Substitution series in a minibinder against a Bacteroidota Aha1-like domain protein

The target was a Bacteroidota protein containing an Activator of Hsp90 ATPase homologue 1/2-like C-terminal domain. Its binding site combined loops bearing proline and tryptophan with a helical region offering methionine, polar side chains and exposed backbone.

Target sequence: MQVVKDLPNKTIRITRYFDASKEQVWRAWTEPALLDQWWAPEPWRSETKSMDFRVGGRWLYAMVGPDQSRQWCMVNYTRIEPLKVFEGDDAFCDEQGNYATDMPKMYWTTSLDKSENGTLVTVDVRFDSDADLQKIVEMGFEQGFTTGLDQLEKLLKKTA

Starting 78-residue minibinder: SNPNLTPADRSELRLLKLAYLMHESLAMSLTRRIADIIESGDDSAEAQQKIRELTEELEESLEMMMRIARKMIAIESQ

Folding the sequences together gives this model.
Amino acid sequence: MQVVKDLPNKTIRITRYFDASKEQVWRAWTEPALLDQWWAPEPWRSETKSMDFRVGGRWLYAMVGPDQSRQWCMVNYTRIEPLKVFEGDDAFCDEQGNYATDMPKMYWTTSLDKSENGTLVTVDVRFDSDADLQKIVEMGFEQGFTTGLDQLEKLLKKTA
Amino acid sequence: SNPNLTPADRSELRLLKLAYLMHESLAMSLTRRIADIIESGDDSAEAQQKIRELTEELEESLEMMMRIARKMIAIESQ
Repeated sequence: MQVVKDLPNKTIRITRYFDASKEQVWRAWTEPALLDQWWAPEPWRSETKSMDFRVGGRWLYAMVGPDQSRQWCMVNYTRIEPLKVFEGDDAFCDEQGNYATDMPKMYWTTSLDKSENGTLVTVDVRFDSDADLQKIVEMGFEQGFTTGLDQLEKLLKKTA
Repeated sequence: SNPNLTPADRSELRLLKLAYLMHESLAMSLTRRIADIIESGDDSAEAQQKIRELTEELEESLEMMMRIARKMIAIESQ
């Protein structure tokens, strides 16, 4: 697994191999019952309110902390090529999906490539500014997301 | 709460609170992973090296929690 921060281009790239088919990996990113098992690093969990996985659709969910605090988030899907790549604008919000305009946005591109007997996943996260990138990094994004990917690896072994 | 907080102050406090909780969660996870290795009885060189690596990450998260808490106090007390 590789994590690369590119400050001039305001991006973070994560590359991870999974010993699972593209179909299995795609399901884990696109079915809320699976997403809610791995997306948030323990002891956090994600709780999906609604998910419409199509271009122009939205995934509305809460990150629920161990203290039962809730931080609502949404992903607005902007590109979907099944089993290949999908993109979405990830934003902090309220329970109704109204933007927290004072919070950083993240522009995700997730790509799946067949590699040996499994899948190579490439995640690119883009930001509007270096300041936004730094805020997300200081929140522990890298450590939190890579913990989530470790949880996904375990989930894929169970459902294989 | 401080009635003198600007909208920018409230936004920064929200981010800092989320960051604090995330690092607290990472610290809890790292502590559990260290405990799991110890409880397994694996005292190999590889296991000891893993414990050192996890301990270093834990110390980083704990230090970050302290820095975040100080920032929140400074904003709240202005």

The starting binder lay with its first helix across the site, touching target residues that included Pro41, Trp44, Phe92, Asp102, Met139 and Gln143. All structures and substitution effects were computed rather than measured. Each step was compared with the reference, meaning the best design up to that point.

In the first step, S29N was predicted to give a far better binder and became the reference. Binder Ser29 had only grazed target Glu42, whereas the longer asparagine formed a hydrogen bond to its backbone. Binder His23 also gained a bond to the target Gly140 backbone, and binder Arg33 a salt bridge with target Asp150, suggesting that anchoring the loop seated the whole helix better.

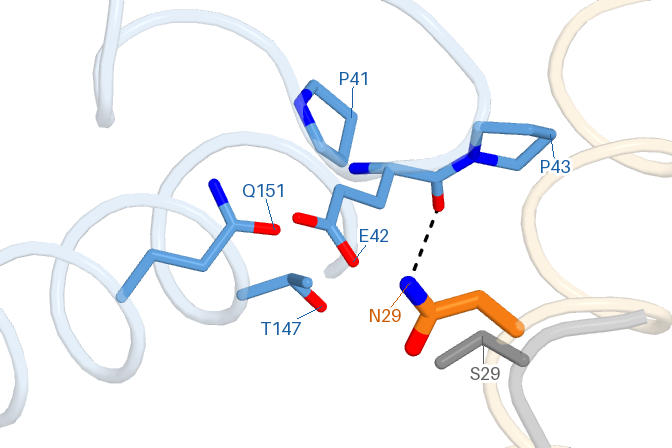
S29N near target Pro41, Glu42 and Pro43, with the old side chain in gray, the new one in orange and target residues in blue. These views use one predicted model apiece and draw its polar contacts as dashes; only those that persist from model to model count as bonds in the text.

The L21Y/K50R variant showed essentially unchanged predicted binding and was set aside. Tyr21 kept the leucine's contact with target Trp44 and reached the Gly65–Asp67 loop, hydrogen bonding to Asp67. On the binder's second helix, Arg50 paired with target Asp150, where lysine had lacked a steady partner. These extra contacts brought no evident net benefit.

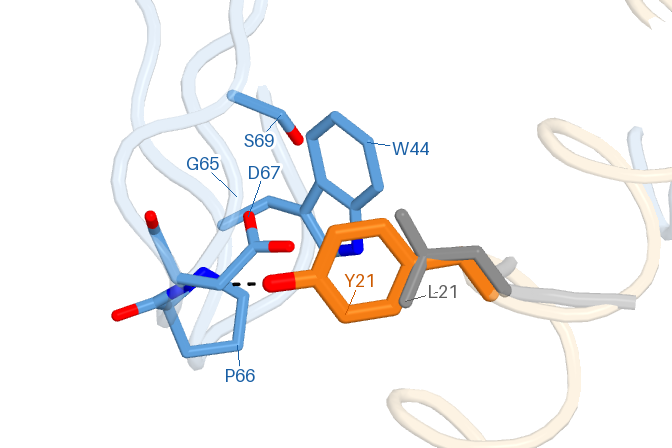
L21Y beside target Trp44, Gly65, Pro66 and Asp67.

The computed outcome of H23T was a loss of binding, so histidine stayed. Threonine still touched target Met139 but lost both hydrogen bonds to the backbone of Glu138 and Gly140, probably because its short, branched side chain could not reach them.

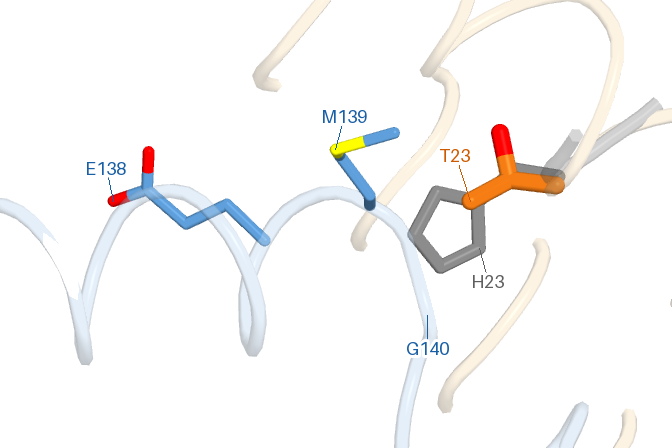
H23T with target Glu138, Met139 and Gly140.

Our calculations indicated that H23N favored complex formation, and it was carried forward. Asparagine kept the bond to the target Glu138 backbone while giving up the Gly140 bond and Met139 packing. Binder Leu26 gained contact with target Gly144, but it had also done so with threonine. The likelier explanation was therefore a compact side chain that could still bond to Glu138.

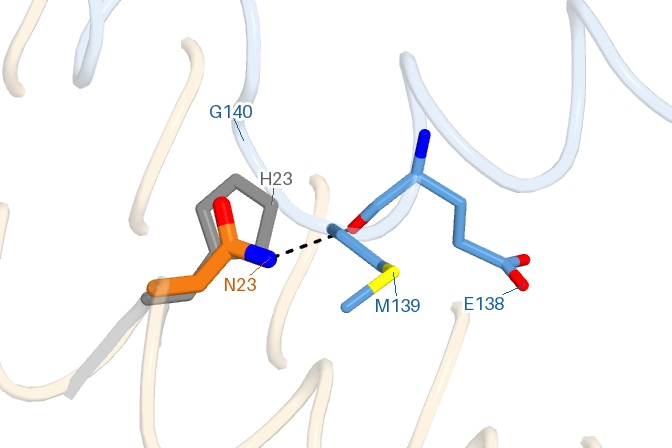
H23N with target Glu138, Met139 and Gly140.

Modelled engagement of the target intensified with A19Q, which joined the reference. Alanine had touched only target Met139. Glutamine kept that contact, lay against Glu138 and hydrogen bonded to the Lys135 backbone, a plausible benefit of its length and amide tip. Among several shifts elsewhere, a close approach of like charges between binder Glu12 and target Glu138 disappeared.

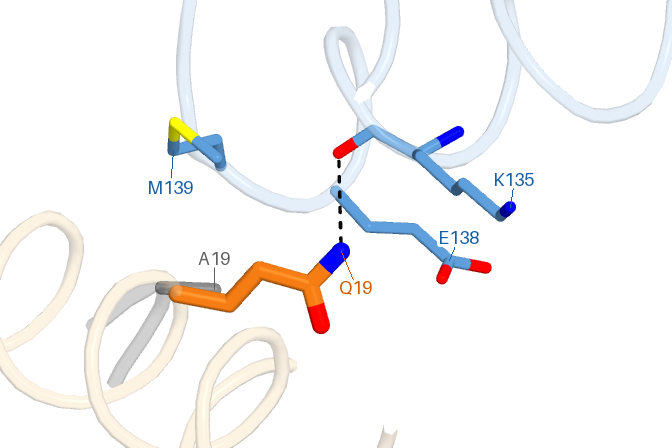
A19Q alongside target Lys135, Glu138 and Met139.

L15Y was predicted to give a worse binder and was not kept. Leucine had rested on target Met103 and Lys135. Tyrosine retained both, added Pro104 and Met139, and bonded to the Lys135 backbone. The contacts did not explain the decline, although the rigid ring may have fitted less comfortably.

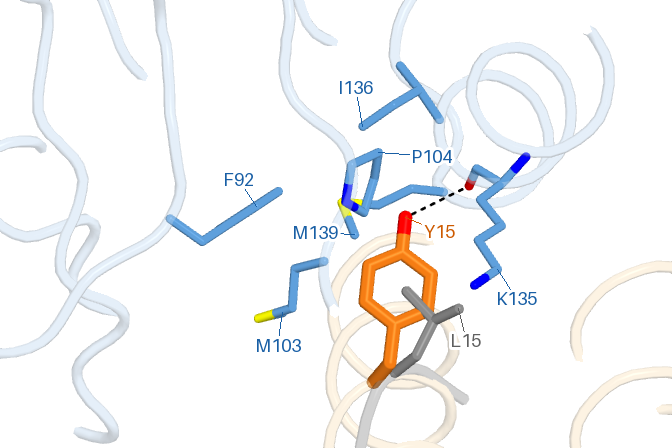
L15Y among target Met103, Pro104, Lys135 and Met139.

The L18F variant showed reduced predicted binding, leaving the reference as it was. Phenylalanine added target Trp44 to the leucine's contacts with Gln71, Phe92 and Met139, but binder Met22 lost its contact with Met139. The larger ring may have disturbed neighboring hydrophobic packing.

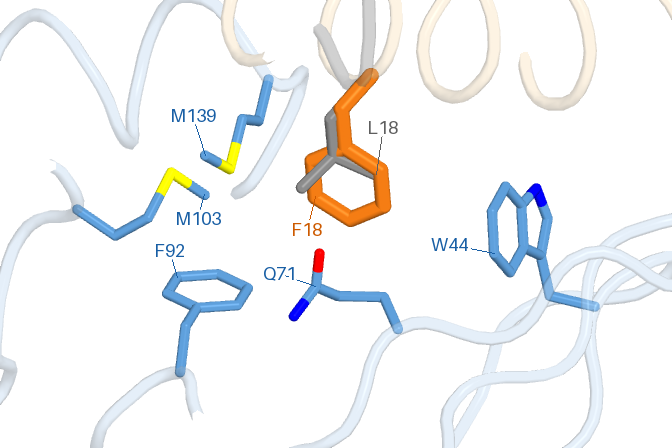
L18F among target Trp44, Gln71, Phe92 and Met139.

The computed outcome of L18F combined with K71E was a loss of binding, and neither was retained. Phe18 made the same contacts as before, and binder Met22 again parted from target Met139. Reversing the charge at binder position 71 also removed a salt bridge with target Glu138. Because L18F was unfavorable alone, no separate cost could be assigned to K71E.

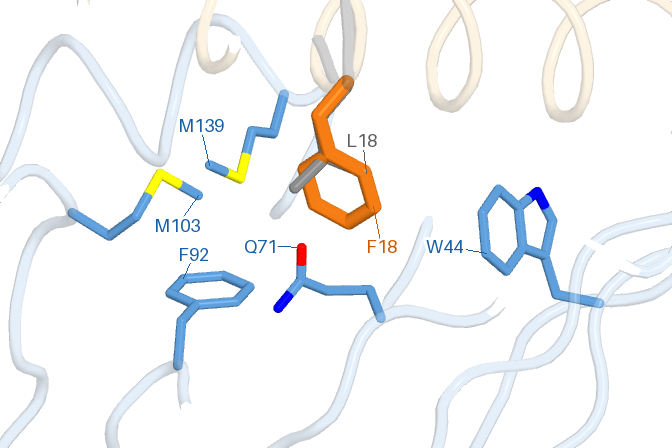
L18F in the double variant, with target Trp44, Gln71, Phe92 and Met139.

Our calculations indicated that S25G with L30F favored complex formation, and both entered the reference. Glycine gave up the serine's hydrogen bond to target Trp44 and most of its packing against Pro43 and Trp44. Phe30 settled on target Gln143, where leucine had made no lasting contact. Binder Met28 also met target Pro43, and binder Glu57 bonded to Gln143. A closer approach to the loop or the new aromatic contact could have been responsible, as neither substitution was tested alone.

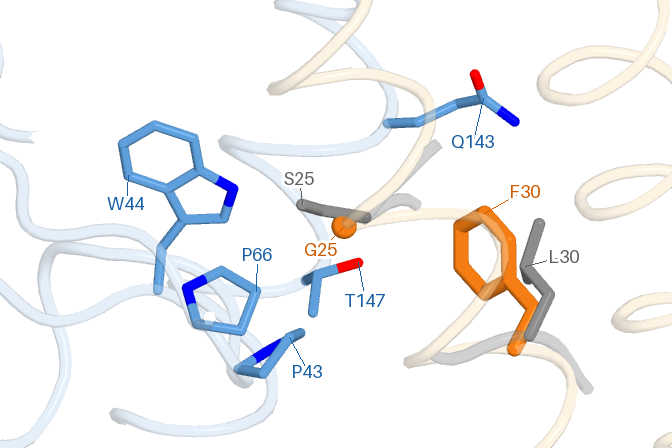
S25G and L30F with target Pro43, Trp44 and Gln143.

Modelled engagement by the S11Y variant persisted essentially unchanged, and serine was kept. Tyrosine lay against target Thr101 and Asp102 but lacked the serine's hydrogen bond to Asp102, and the salt bridge from binder Arg14 to that aspartate also disappeared. Either the new packing compensated or these polar links contributed little.

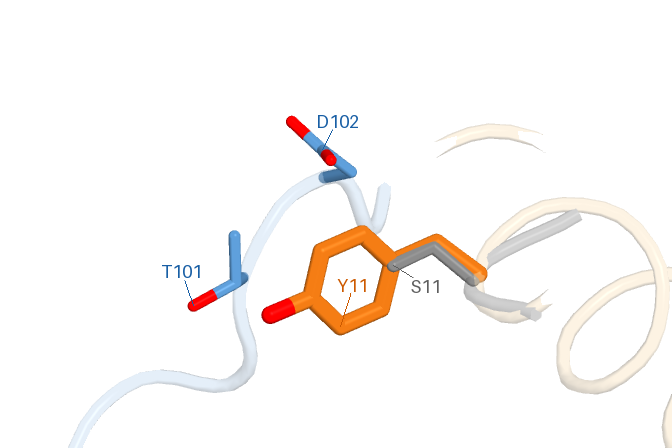
S11Y next to target Thr101 and Asp102.

R33H was predicted to be a neutral change and was not adopted. Histidine lost the arginine's salt bridge with target Asp150 and found no other steady partner, suggesting that this charge pair was dispensable.

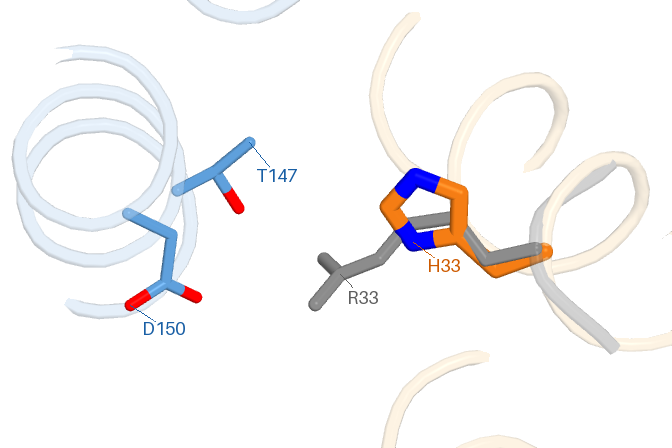
R33H near target Thr147 and Asp150.

The E60N variant showed about the same predicted binding and was set aside. Binder Glu60 had only brushed target Gln143, and asparagine made no stable contact. Binder Glu57 also lost its hydrogen bonds to Gln143 without apparent cost.

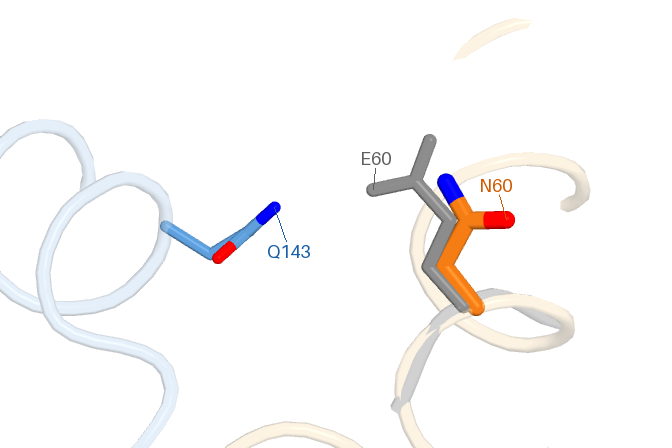
E60N near target Gln143.

The computed outcome of F30Y was no real change in binding, so phenylalanine remained. Tyrosine traded packing on target Gln143 for glancing contact with Gln143 and Thr147. Binder Leu26 lost target Gly144, and binder Glu57 its bonds to Gln143, suggesting that this region tolerated some loosening.

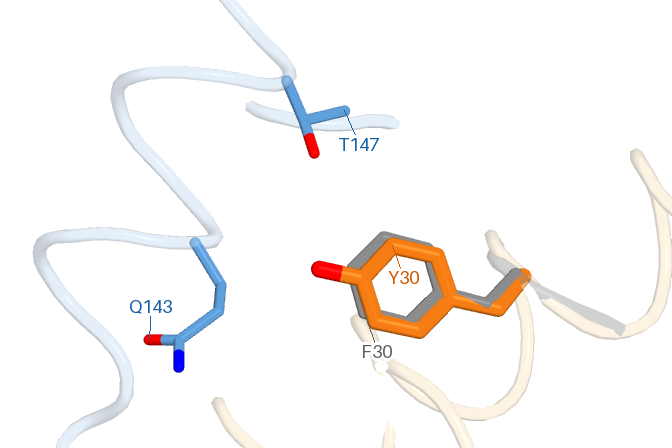
F30Y beside target Gln143 and Thr147.

Our calculations indicated that K71H was neutral toward complex formation, and lysine stayed. The shorter, largely uncharged histidine lost the salt bridge with target Glu138. Surface charge pairs often yield little because water solvates the separated partners well, which may have applied here.

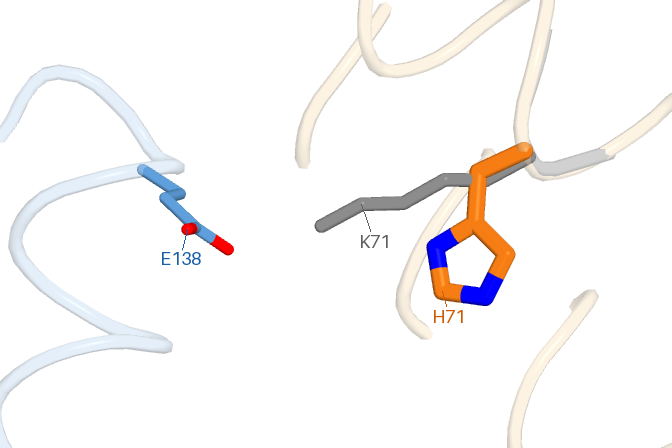
K71H near target Glu138.

Modelled engagement by the E57D/M64Q variant held steady, and the pair was not carried forward. The shorter Asp57 lost the glutamate's hydrogen bonds and scarcely reached target Gln143, while Gln64 rested on target Glu138 as methionine had. This again suggested that the Glu57 bonds mattered little.

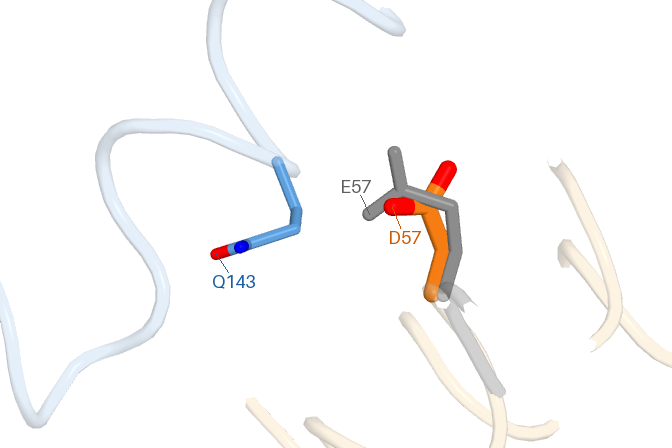
E57D beside target Gln143.

R14V was predicted to leave binding about the same, and arginine was retained. Valine gave up the salt bridge with target Asp102 and made no steady contact in its place. As with S11Y, the interface appeared not to depend on this pairing.

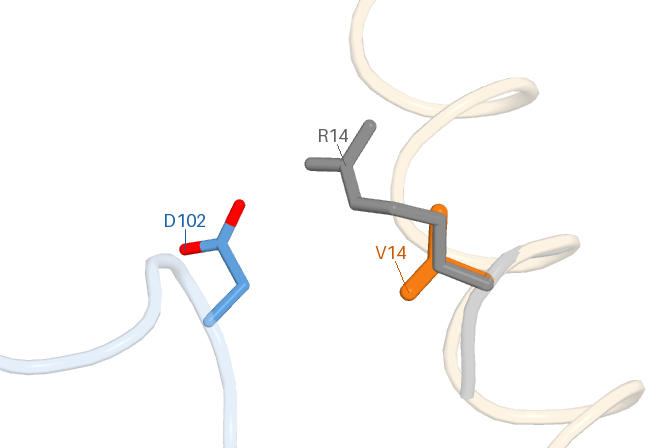
R14V near target Asp102.

The M22F variant showed no appreciable change in predicted binding and was not kept. Phenylalanine preserved the methionine's contacts with target Trp44 and Met139 and added Met63. Unlike position 18, this hydrophobic position seemed to have room for a ring.

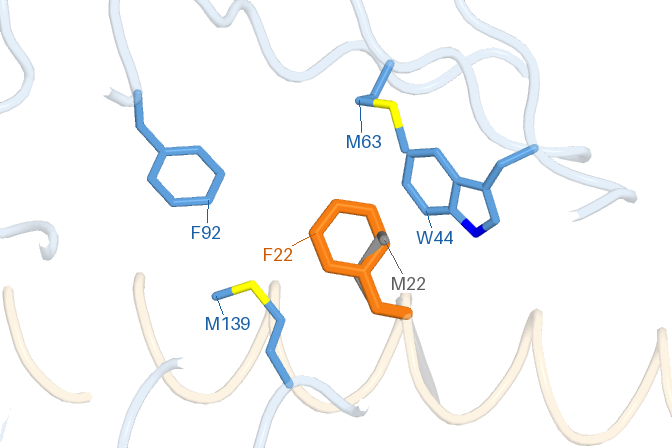
M22F among target Trp44, Met63, Phe92 and Met139.

The computed outcome of M64N was no real change in binding, and the reference stood. Asparagine lost the methionine's packing against target Glu138 and only skimmed Gln143, while binder Glu60 came to rest on Gln143. Position 64 thus appeared peripheral.

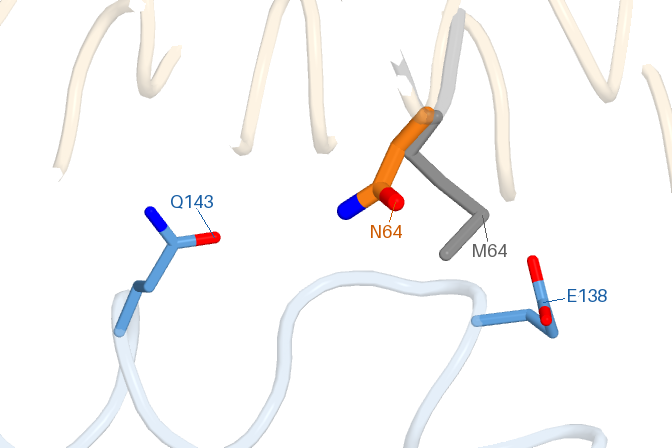
M64N with target Glu138 and Gln143.

The best design overall carried A19Q, H23N, S25G, S29N and L30F. It ranked far above the start in predicted binding, and its interface was modelled with confidence.

Final sequence: SNPNLTPADRSELRLLKLQYLMNEGLAMNFTRRIADIIESGDDSAEAQQKIRELTEELEESLEMMMRIARKMIAIESQ

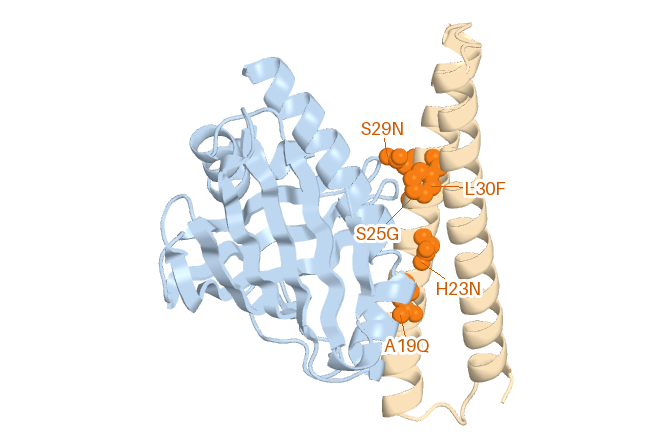
The final complex, with the target in pale blue, the binder in pale orange and side chains that differ from the start as orange spheres.

Taken together, the predictions favored an interface carried by the binder's first helix, with amide side chains hydrogen bonded to the target backbone. Asn29, bonded to target Glu42, gave the largest gain, and Asn23 and Gln19 played similar roles at target Glu138 and Lys135. The predictions also favored leucine at binder positions 15 and 18, against the target patch of Phe92, Met103 and Met139, and accepted methionine or phenylalanine at position 22. Binder Leu26, never varied, packed between target Pro41 and Gln143, and Gly25 with Phe30 was favored as a pair.

The substitutions to avoid, according to the calculations, were tyrosine at position 15, phenylalanine at 18 and threonine at 23. The salt bridges from binder positions 14, 33 and 71 and the second-helix contacts that were probed each appeared dispensable, although their joint removal was not tested. Well-fitted hydrophobic residues and amides that reached the target backbone seemed to matter more than simply adding contacts.